A tryptophan, flanked in sequence by another tryptophan and a tyrosine, is the most distinctive residue of this site on the NADPH-dependent FMN reductase from Methanobrevibacter. The binder is a 68-residue minibinder.

Target sequence: MSGLIVYYSYKNHTRMIAEKISEITGFDLCEIKTVDDYTDDYDALVDETVDNLKSQTKPELQPLDKDISGYDTIVVGSPVWWYTIAPPIRTFLSSNDFTGKTVIPFVTHAGWPRSAIKEASRVAEANGANVENPMEIQFTTDYDADELVTSGDDIKSWINSL

Starting binder: QEESVFTEEDRKLAKEIIEDFEKSDDSPESPIEMIEKFREKGFTVKEIKEVVRSDGFDPFDDRPSYRQ

Structure prediction before any mutation:
């Protein structure tokens, strides 16, 4: 059984979860990077991404370090930005053929995940995926503390079910 | 010490929009509709952000620090 963890993380919360999955499962890691970097100013990022919501922007990605064709299971991780998946994950899910693959989406959020996990699942399914075990992982709003609200036991149980 | 950014009328309107959003289904269009309602009423993106964060939640995870 081969698995790949494809994720986008701006600072660290989504990466933290991806690394925990890899540690427990042995799945390979694949970080998504955009060709053009997002701003490092939170207020400017909020402004920029509001317009991206309306247009459902799909930013160009740097080439992935791993080829998804070699994996039966693809774990896909995104932060929640403006109540949905981050645009780089929209590009990844909409640009690939997942026929014959299991896709396991997860999102990290700060209290209002809304449609993010459903959107990830729907786009993956539209591209041939068998979606299983979607997961929402909540962190506190104290972004410097990197503290979970979601129980560590629930996260571990979810990872063990993959 | 904390200053209101909005008039009392603005805060009432913002709460109504958020309550409508909280009652909506989790369709992908729902966040876009909420933002459109705020914009139609003259709220800036910064004001929208302030309203949603004042409820103890942040619409962004895994993002830049406030202090860059």
């Amino acid at each position: 059984m081969s698995g790949l963890i494809v994720y986008y993380s701006y600072k660290n919360h989504t990466r933290m979860i991806a690394e925990k999955i890899s540690e427990i499962t042995g799945f390979d890691l694949c970080e998504i990077k955009t060709v053009d970097d997002y701003t490092d100013d939170y207020d400017a990022l909020v402004d920029e991404t509001v317009d991206n919501l309306k247009s459902q922007t799909k930013p160009e990605l740097q080439p992935l370090d791993k080829d998804i064709s070699g994996y039966d299971t693809i774990v896909v991780g995104s932060p929640v930005w403006w109540y949905t998946i981050a645009p780089p994950i929209r590009t990844f899910l909409s640009s690939n053929d997942f026929t014959g693959k299991t896709v396991i989406p997860f999102v990290t959020h700060a209290g209002w995940p809304r449609s993010a996990i459903k959107e990830a699942s729907r786009v993956a399914e539209a591209n041939g995926a068998n979606v299983e075990n979607p997961m929402e992982i909540q962190f506190t709003t104290d972004y410097d503390a990197d503290e979970l609200v979601t129980s560590g036991d629930d996260i571990k149980s979810w990872i063990n079910s993959l | 010490q904390e200053e209101s950014v909005f008039t009392e009328e603005d805060r009432k309107l913002a709460k109504e929009i958020i309550e409508d959003f909280e009652k909506s289904d989790d369709s992908p269009e729902s966040p876009i509709e909420m933002i459109e309602k705020f914009r139609e009423k003259g709220f800036t993106v910064k004001e929208i952000k302030e309203v949603v964060r004042s409820d103890g939640f942040d619409p962004f995870d895994d993002r830049p620090s406030y202090r860059q």

All structures here are predicted, and every change in binding reflects a computed assessment of the interface, not a measurement. Each variant is built on the best design so far, called the reference. Mutations always belong to the binder.

## Variant 1: I35A, F57V, R63Y

Carrying I35A, F57V and R63Y, the modelled complex appears less stable than the reference, which is the starting design. The mutations trim a hydrophobic side chain in helix 2, remove a ring from a loop and replace a loop arginine with tyrosine. Neither design settles into a reliable position on the target, so contacts cannot explain the difference.

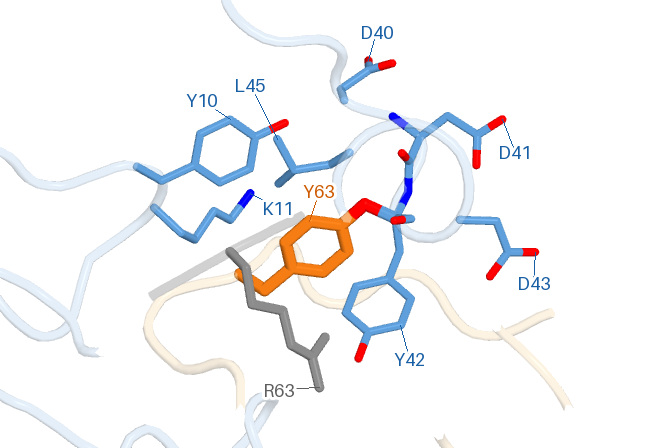
R63Y near target Y10, Y42 and L45, with the old side chain in gray, the new one in orange and target residues in blue. In every panel, a dashed line is a polar contact in that particular model; the discussion ignores those that don't recur across predictions.

## Variant 2: F21Y, K46T, S65A

Against the reference, F21Y, K46T and S65A likely lose on predicted binding. Helix 1 gains a hydroxyl, helix 3 gives up a positive charge and a loop serine loses its hydroxyl. The binder's placement is again too uncertain to interpret, and the starting design stays.

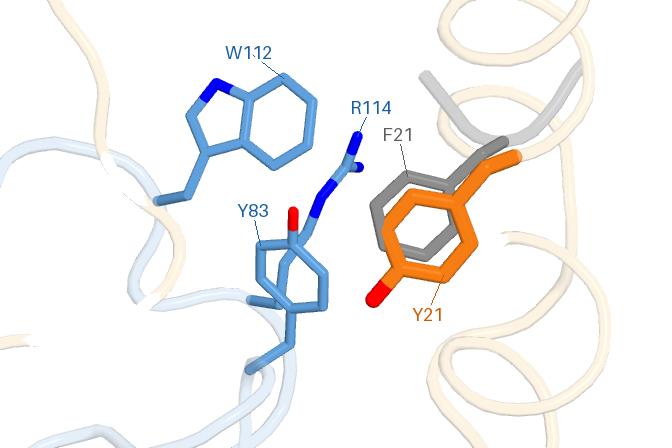
F21Y with target Y83, W112 and R114.

## Variant 3: P28I, K46T, R63V

Summary line: P28I, K46T, R63V and predicted binding. Direction: sharply upward. A defined pose now emerges. In helix 2, the binder's I28 rests against target L53 and E119. Its loop residue V63 nestles among target Y42, L45, W81 and Y143, while T46 in helix 3 only grazes target D43 and D47.

A small hydrophobic side chain plausibly suits that largely aromatic cluster better than a long, charged arginine. No mutation is isolated, although K46T also appears in variant 2 without producing a pose. All three carry forward in the new reference.

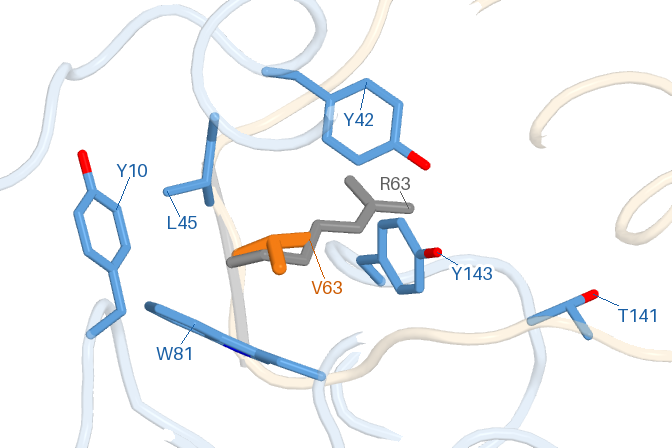
R63V among target Y42, L45, W81 and Y143.

## Variant 4: E22S, K49A, D58N, P59N

In silico, affinity with E22S, K49A, D58N and P59N declines relative to the reference. In helix 1, serine only brushes target W112, which the glutamate lay against. A49 in helix 3 keeps contact with target V46 but gives up Y42 and the salt bridge to D43.

In the binder's loop, N58 loses the hydrogen bond to target Y143, and N59 keeps the backbone hydrogen bond to target W82 but not to Y83. The cost could come from any of these losses, and none of the mutations is kept.

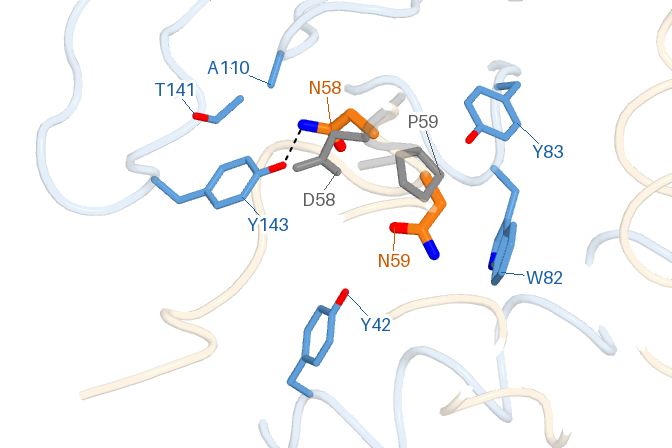
D58N and P59N with target W82, Y83, A110 and Y143.

## Variant 5: I35M, D62Y, P64F

Carrying I35M, D62Y and P64F, the predicted complex appears less stable than the reference, and the pose shifts. M35 in helix 2 meets target V50 and W82, as isoleucine did. The larger change is at the binder's loop residue D62, which hydrogen-bonds to target S9 and T14 and to the backbone of Y10, K11, N12 and T14. Such a cradle of hydroxyls and amides suits a compact anion.

Tyrosine abandons it for target W112 and T141, while F64 leaves target Y10 and D40 and reaches W81 and W82. Losing the aspartate anchor is a plausible cause, though not an isolated one. The reference stands.

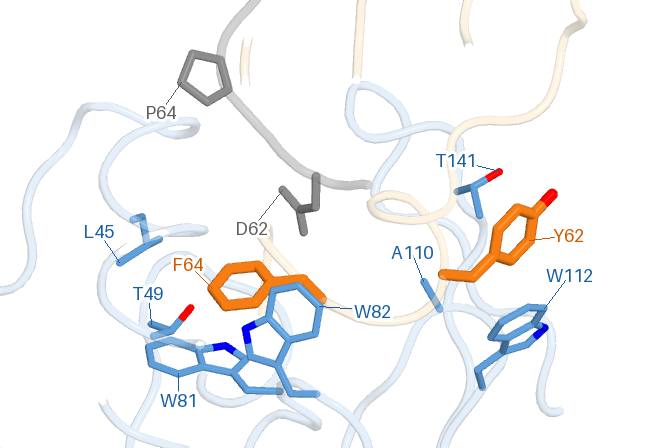
D62Y and P64F, with the old binder laid onto the new pose, near target W81, W82, W112 and T141.

## Variant 6: E40A, V52A, F60L

Against the reference, E40A, V52A and F60L likely lose heavily on predicted binding. Position 40 in helix 2 has no lasting target contact either way. In helix 3, alanine removes the valine's faint touch on target Y83. In the loop, L60 keeps target V46 and W81 but trades W82 for Y42.

The binder's I28 and V45 also part from target L53 and V50. These modest changes do not clearly account for so large a drop, and the variant is set aside.

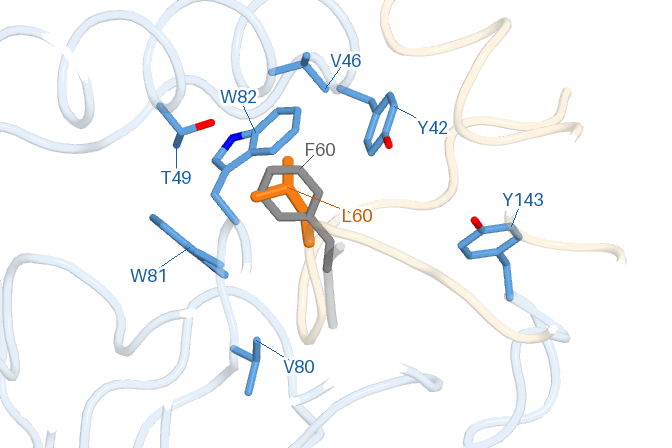
F60L with target Y42, V46, W81 and W82.

## Variant 7: V52F

Summary line: V52F and predicted binding. Direction: sharply downward. The valine only skims target Y83, whereas phenylalanine leans on W82. Meanwhile, the binder's V45, I48 and K49 lose their contacts with target V50, W82 and V46, respectively.

Since this mutation stands alone, a reasonable inference is that the rigid ring crowds W82 and unseats helix 3. One new aromatic contact can cost a helix its fit. Valine stays.

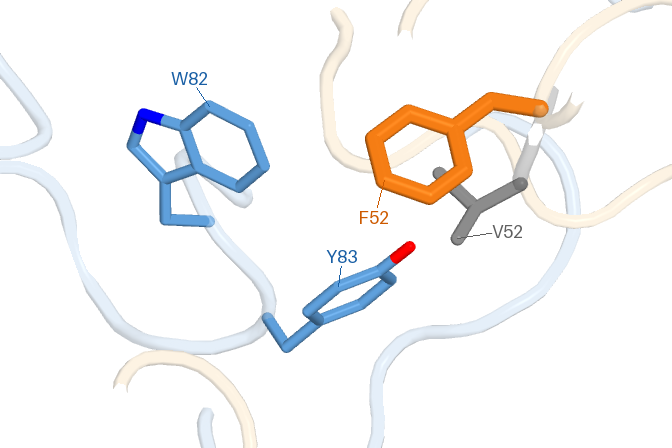
V52F beside target W82 and Y83.

## Variant 8: F57K

In silico, the F57K variant's affinity falls far below that of the reference. Lysine still lies along target W112 and adds G111, but the backbone hydrogen bond from this loop position to target Y83 disappears. The binder's V45 and I48 also come away from target V50 and W82.

New backbone hydrogen bonds form nearby, suggesting that the loop resettles. In this background, the penalty may come from that rearrangement more than from the charge itself. The mutation is not kept.

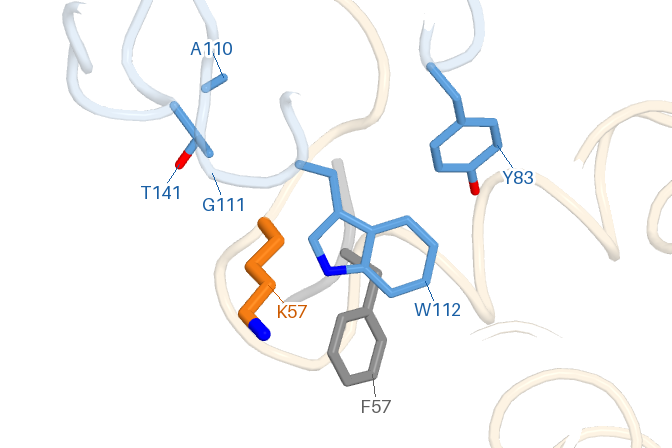
F57K with target Y83, G111 and W112.

## Variant 9: K49A, V52L, D61S

Carrying K49A, V52L and D61S, the modelled complex appears more stable than the reference. L52 makes full contact with target Y83, which valine hardly reached, and may be flexible enough to avoid the crowding inferred for phenylalanine. A49 again gives up the salt bridge to target D43, so that bridge looks dispensable.

In the loop, S61 loses the aspartate's hydrogen bond to target T108 but retains the one to H13 and its backbone bonds to V80 and W81. A neutral residue may be easier to bury next to the binder's D62. The three share the credit and enter the reference together.

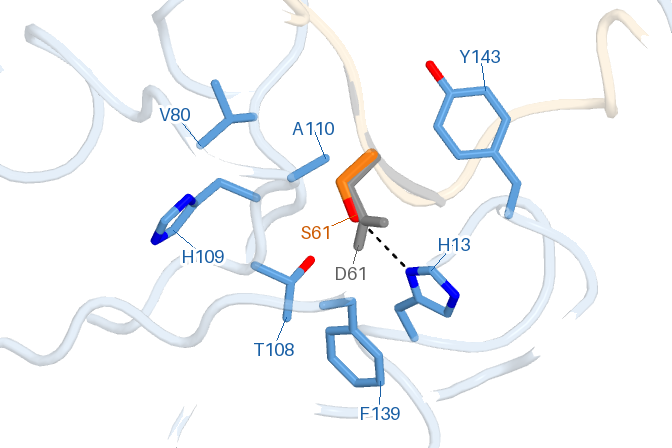
D61S with target H13, V80, T108 and H109.

## Variant 10: F21W, R39Y, V63Y

Against the reference, F21W, R39Y and V63Y likely lose on predicted binding. W21 keeps target Y83 and R114 but loses W112. Y39 just reaches target V50, where arginine had no stable partner.

Y63 leaves target W81 and Y143 and hydrogen-bonds to the backbone of T39, D40 and D41, while the binder's S61 loses its bond to target H13. Tyrosine may be too long for the valine's niche, although the other mutations cloud that reading. The reference is unchanged.

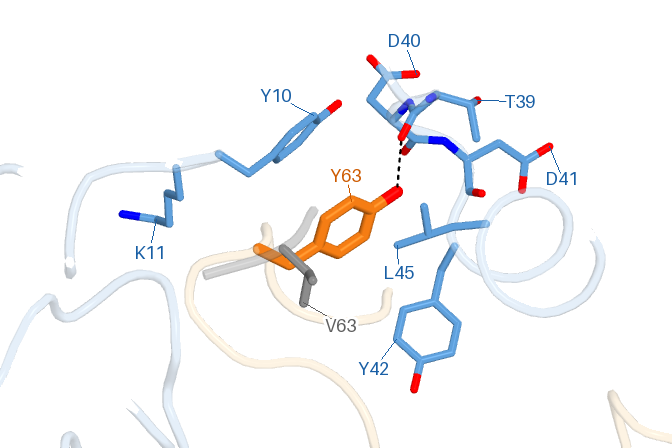
V63Y with target Y10, T39, D40, D41, Y42 and L45.

## Variant 11: P31T

Summary line: P31T and predicted binding. Direction: upward. The proline in helix 2 touches target Y83, whereas threonine meets target L53. The binder's I28 gains target T84 and its E36 regains a salt bridge with target K54, though its M34 leaves Y83.

Replacing proline restores a backbone amide and may let helix 2 settle more comfortably along the target's helix. The gain belongs to this mutation alone, and it joins the reference.

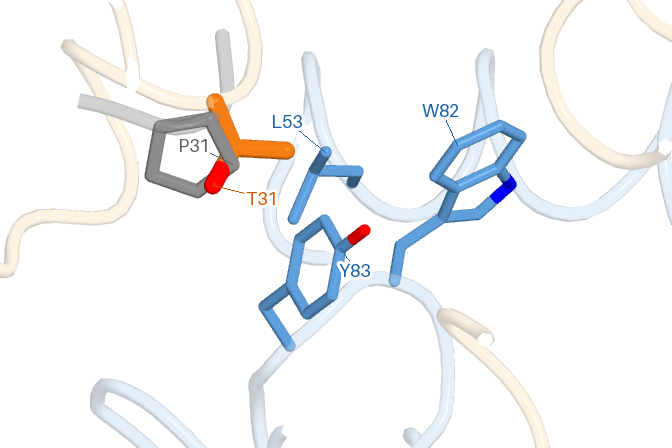
P31T with target L53, W82 and Y83.

## Variant 12: P64K

In silico, the P64K variant's affinity declines relative to the reference. The loop proline fits against target Y10, D40, D41, Y42 and L45. Lysine keeps Y10 and forms a salt bridge with D40, but gives up the rest, and the binder's R53 loses its hydrogen bond to target Y42.

A compact residue seems to suit this spot better than a long one, and an exposed salt bridge apparently does not compensate. Proline stays.

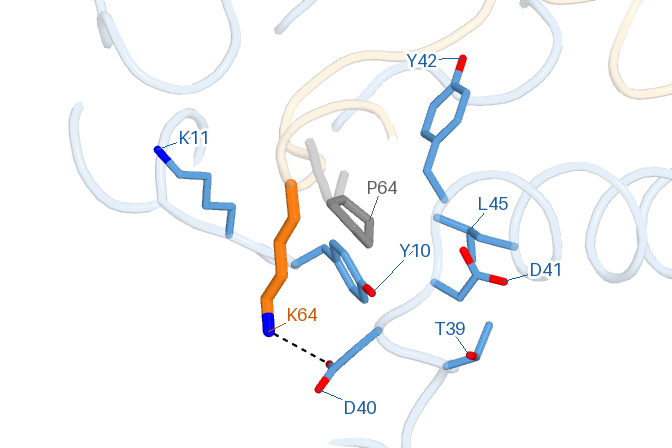
P64K with target Y10, D40, Y42 and L45.

## Variant 13: R53L, F60L, P64V

Carrying R53L, F60L and P64V, the predicted complex appears about as stable as the reference. Leucine at binder position 53, in helix 3, keeps target T141 but cannot hydrogen-bond to Y42. L60 exchanges target W82 for T49, and V64 retains only Y42.

The binder's S61 gains hydrogen bonds to the backbone of target V80 and T108, which may offset the losses. The combination is tolerated but not adopted.

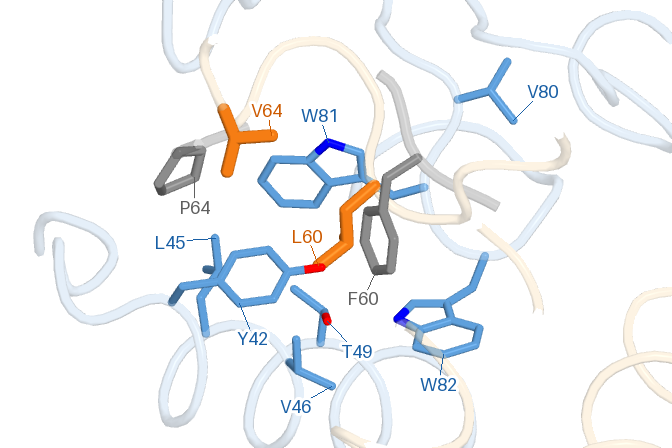
F60L and P64V with target Y42, V46, T49, W81 and W82.

## Variant 14: L52R, S61T, P64M

Against the reference, L52R, S61T and P64M likely lose by a wide margin on predicted binding. R52 replaces leucine's nonpolar contact on target Y83 with a hydrogen bond and stretches to W112. T61 preserves serine's hydrogen bonds while bringing extra bulk against target P79 and T108. M64 keeps Y42 and reaches Y143, leaving the rest of proline's patch.

Charge among aromatics, crowding at 61 and another long side chain at 64 are all possible causes. None is carried forward.

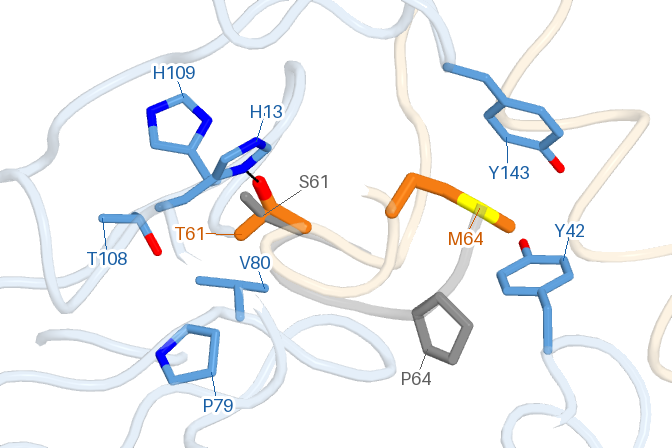
S61T and P64M with target H13, Y42, P79, T108 and Y143.

## Variant 15: R39K, V45D, F57K, F60L

Summary line: R39K, V45D, F57K, F60L and predicted binding. Direction: upward. K39, like the arginine before it, sits near the like-charged target K54. D45 keeps target V50, loses V46 and W82, and approaches another like charge, D47. Neither looks favorable.

This time K57 holds both the contact with target W112 and the backbone hydrogen bond to Y83 that it lost in variant 8. L60 lies against target V46, T49 and W81, and the binder's T31 gains W82. The contacts do not fully explain the gain, but the effect of F57K evidently depends on its surroundings. All four pass into the reference.

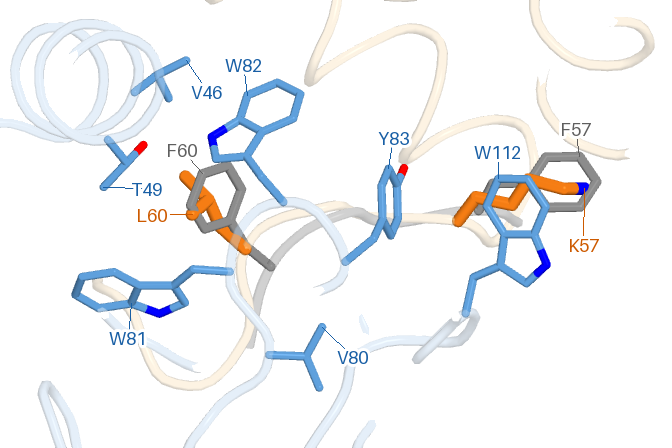
F60L and F57K with target V46, T49, W81, Y83 and W112.

## Variant 16: Y66P

In silico, the Y66P variant's affinity is on par with the reference. Near the binder's C-terminus, proline keeps the tyrosine's contact with target Y42 and adds Y143, while the binder's S65 loses Y143 and its D62 loses contact with target K11. The exchange looks roughly even, and tyrosine is retained.

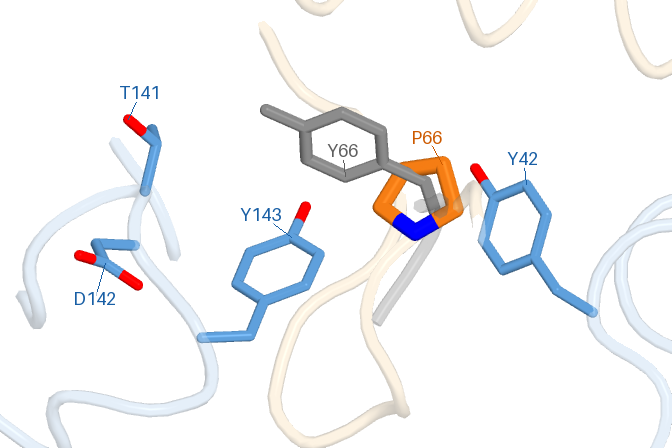
Y66P with target Y42 and Y143.

## What the predictions favor

The best design overall is variant 15, predicted to bind far better than the start and modelled with a confident interface. It carries P28I, P31T, R39K, V45D, K46T, K49A, V52L, F57K, F60L, D61S and R63V.

Final binder: QEESVFTEEDRKLAKEIIEDFEKSDDSIESTIEMIEKFKEKGFTDTEIAEVLRSDGKDPLSDVPSYRQ

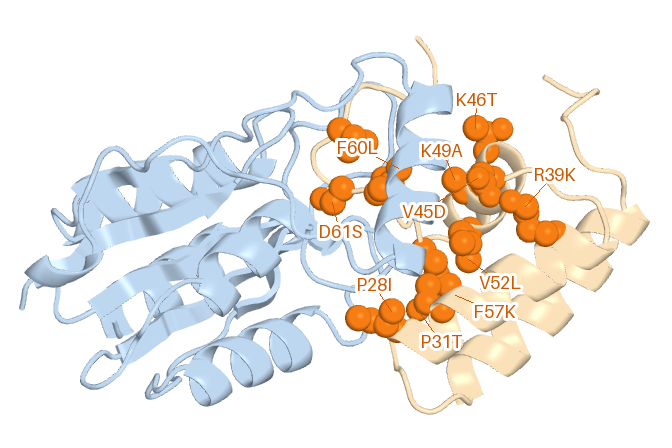
The whole final complex, with the target in pale blue, the binder in pale orange and side chains that differ from the start as orange spheres.

The predictions favor a binder loop that follows the target's backbone. Binder positions 57, 59 and 61 hydrogen-bond through their main chain to target V80 through Y83, and aspartate at 62 fills the cradle from target S9 to T14. Around that anchor, the favored side chains are serine at 61, leucine or phenylalanine at 60, valine at 63 and a compact residue such as proline at 64.

The binder's helices supply mostly nonpolar cover. I28, T31 and I32 meet target L53; I35, I48 and A49 surround target W82; and L52 and F21 cover target Y83. At the rim, the binder's D26 and E36 pair with target R114 and K54.

The predictions argue against phenylalanine at 52, lysine at 64 and changes that break the backbone bond from 57 to target Y83. With less certainty, since they come in combinations, they also disfavor tyrosine at 62 or 63, alanine or arginine at 52 and other large residues at 64. A new ring contact or salt bridge is not expected to help if it displaces a close fit nearby.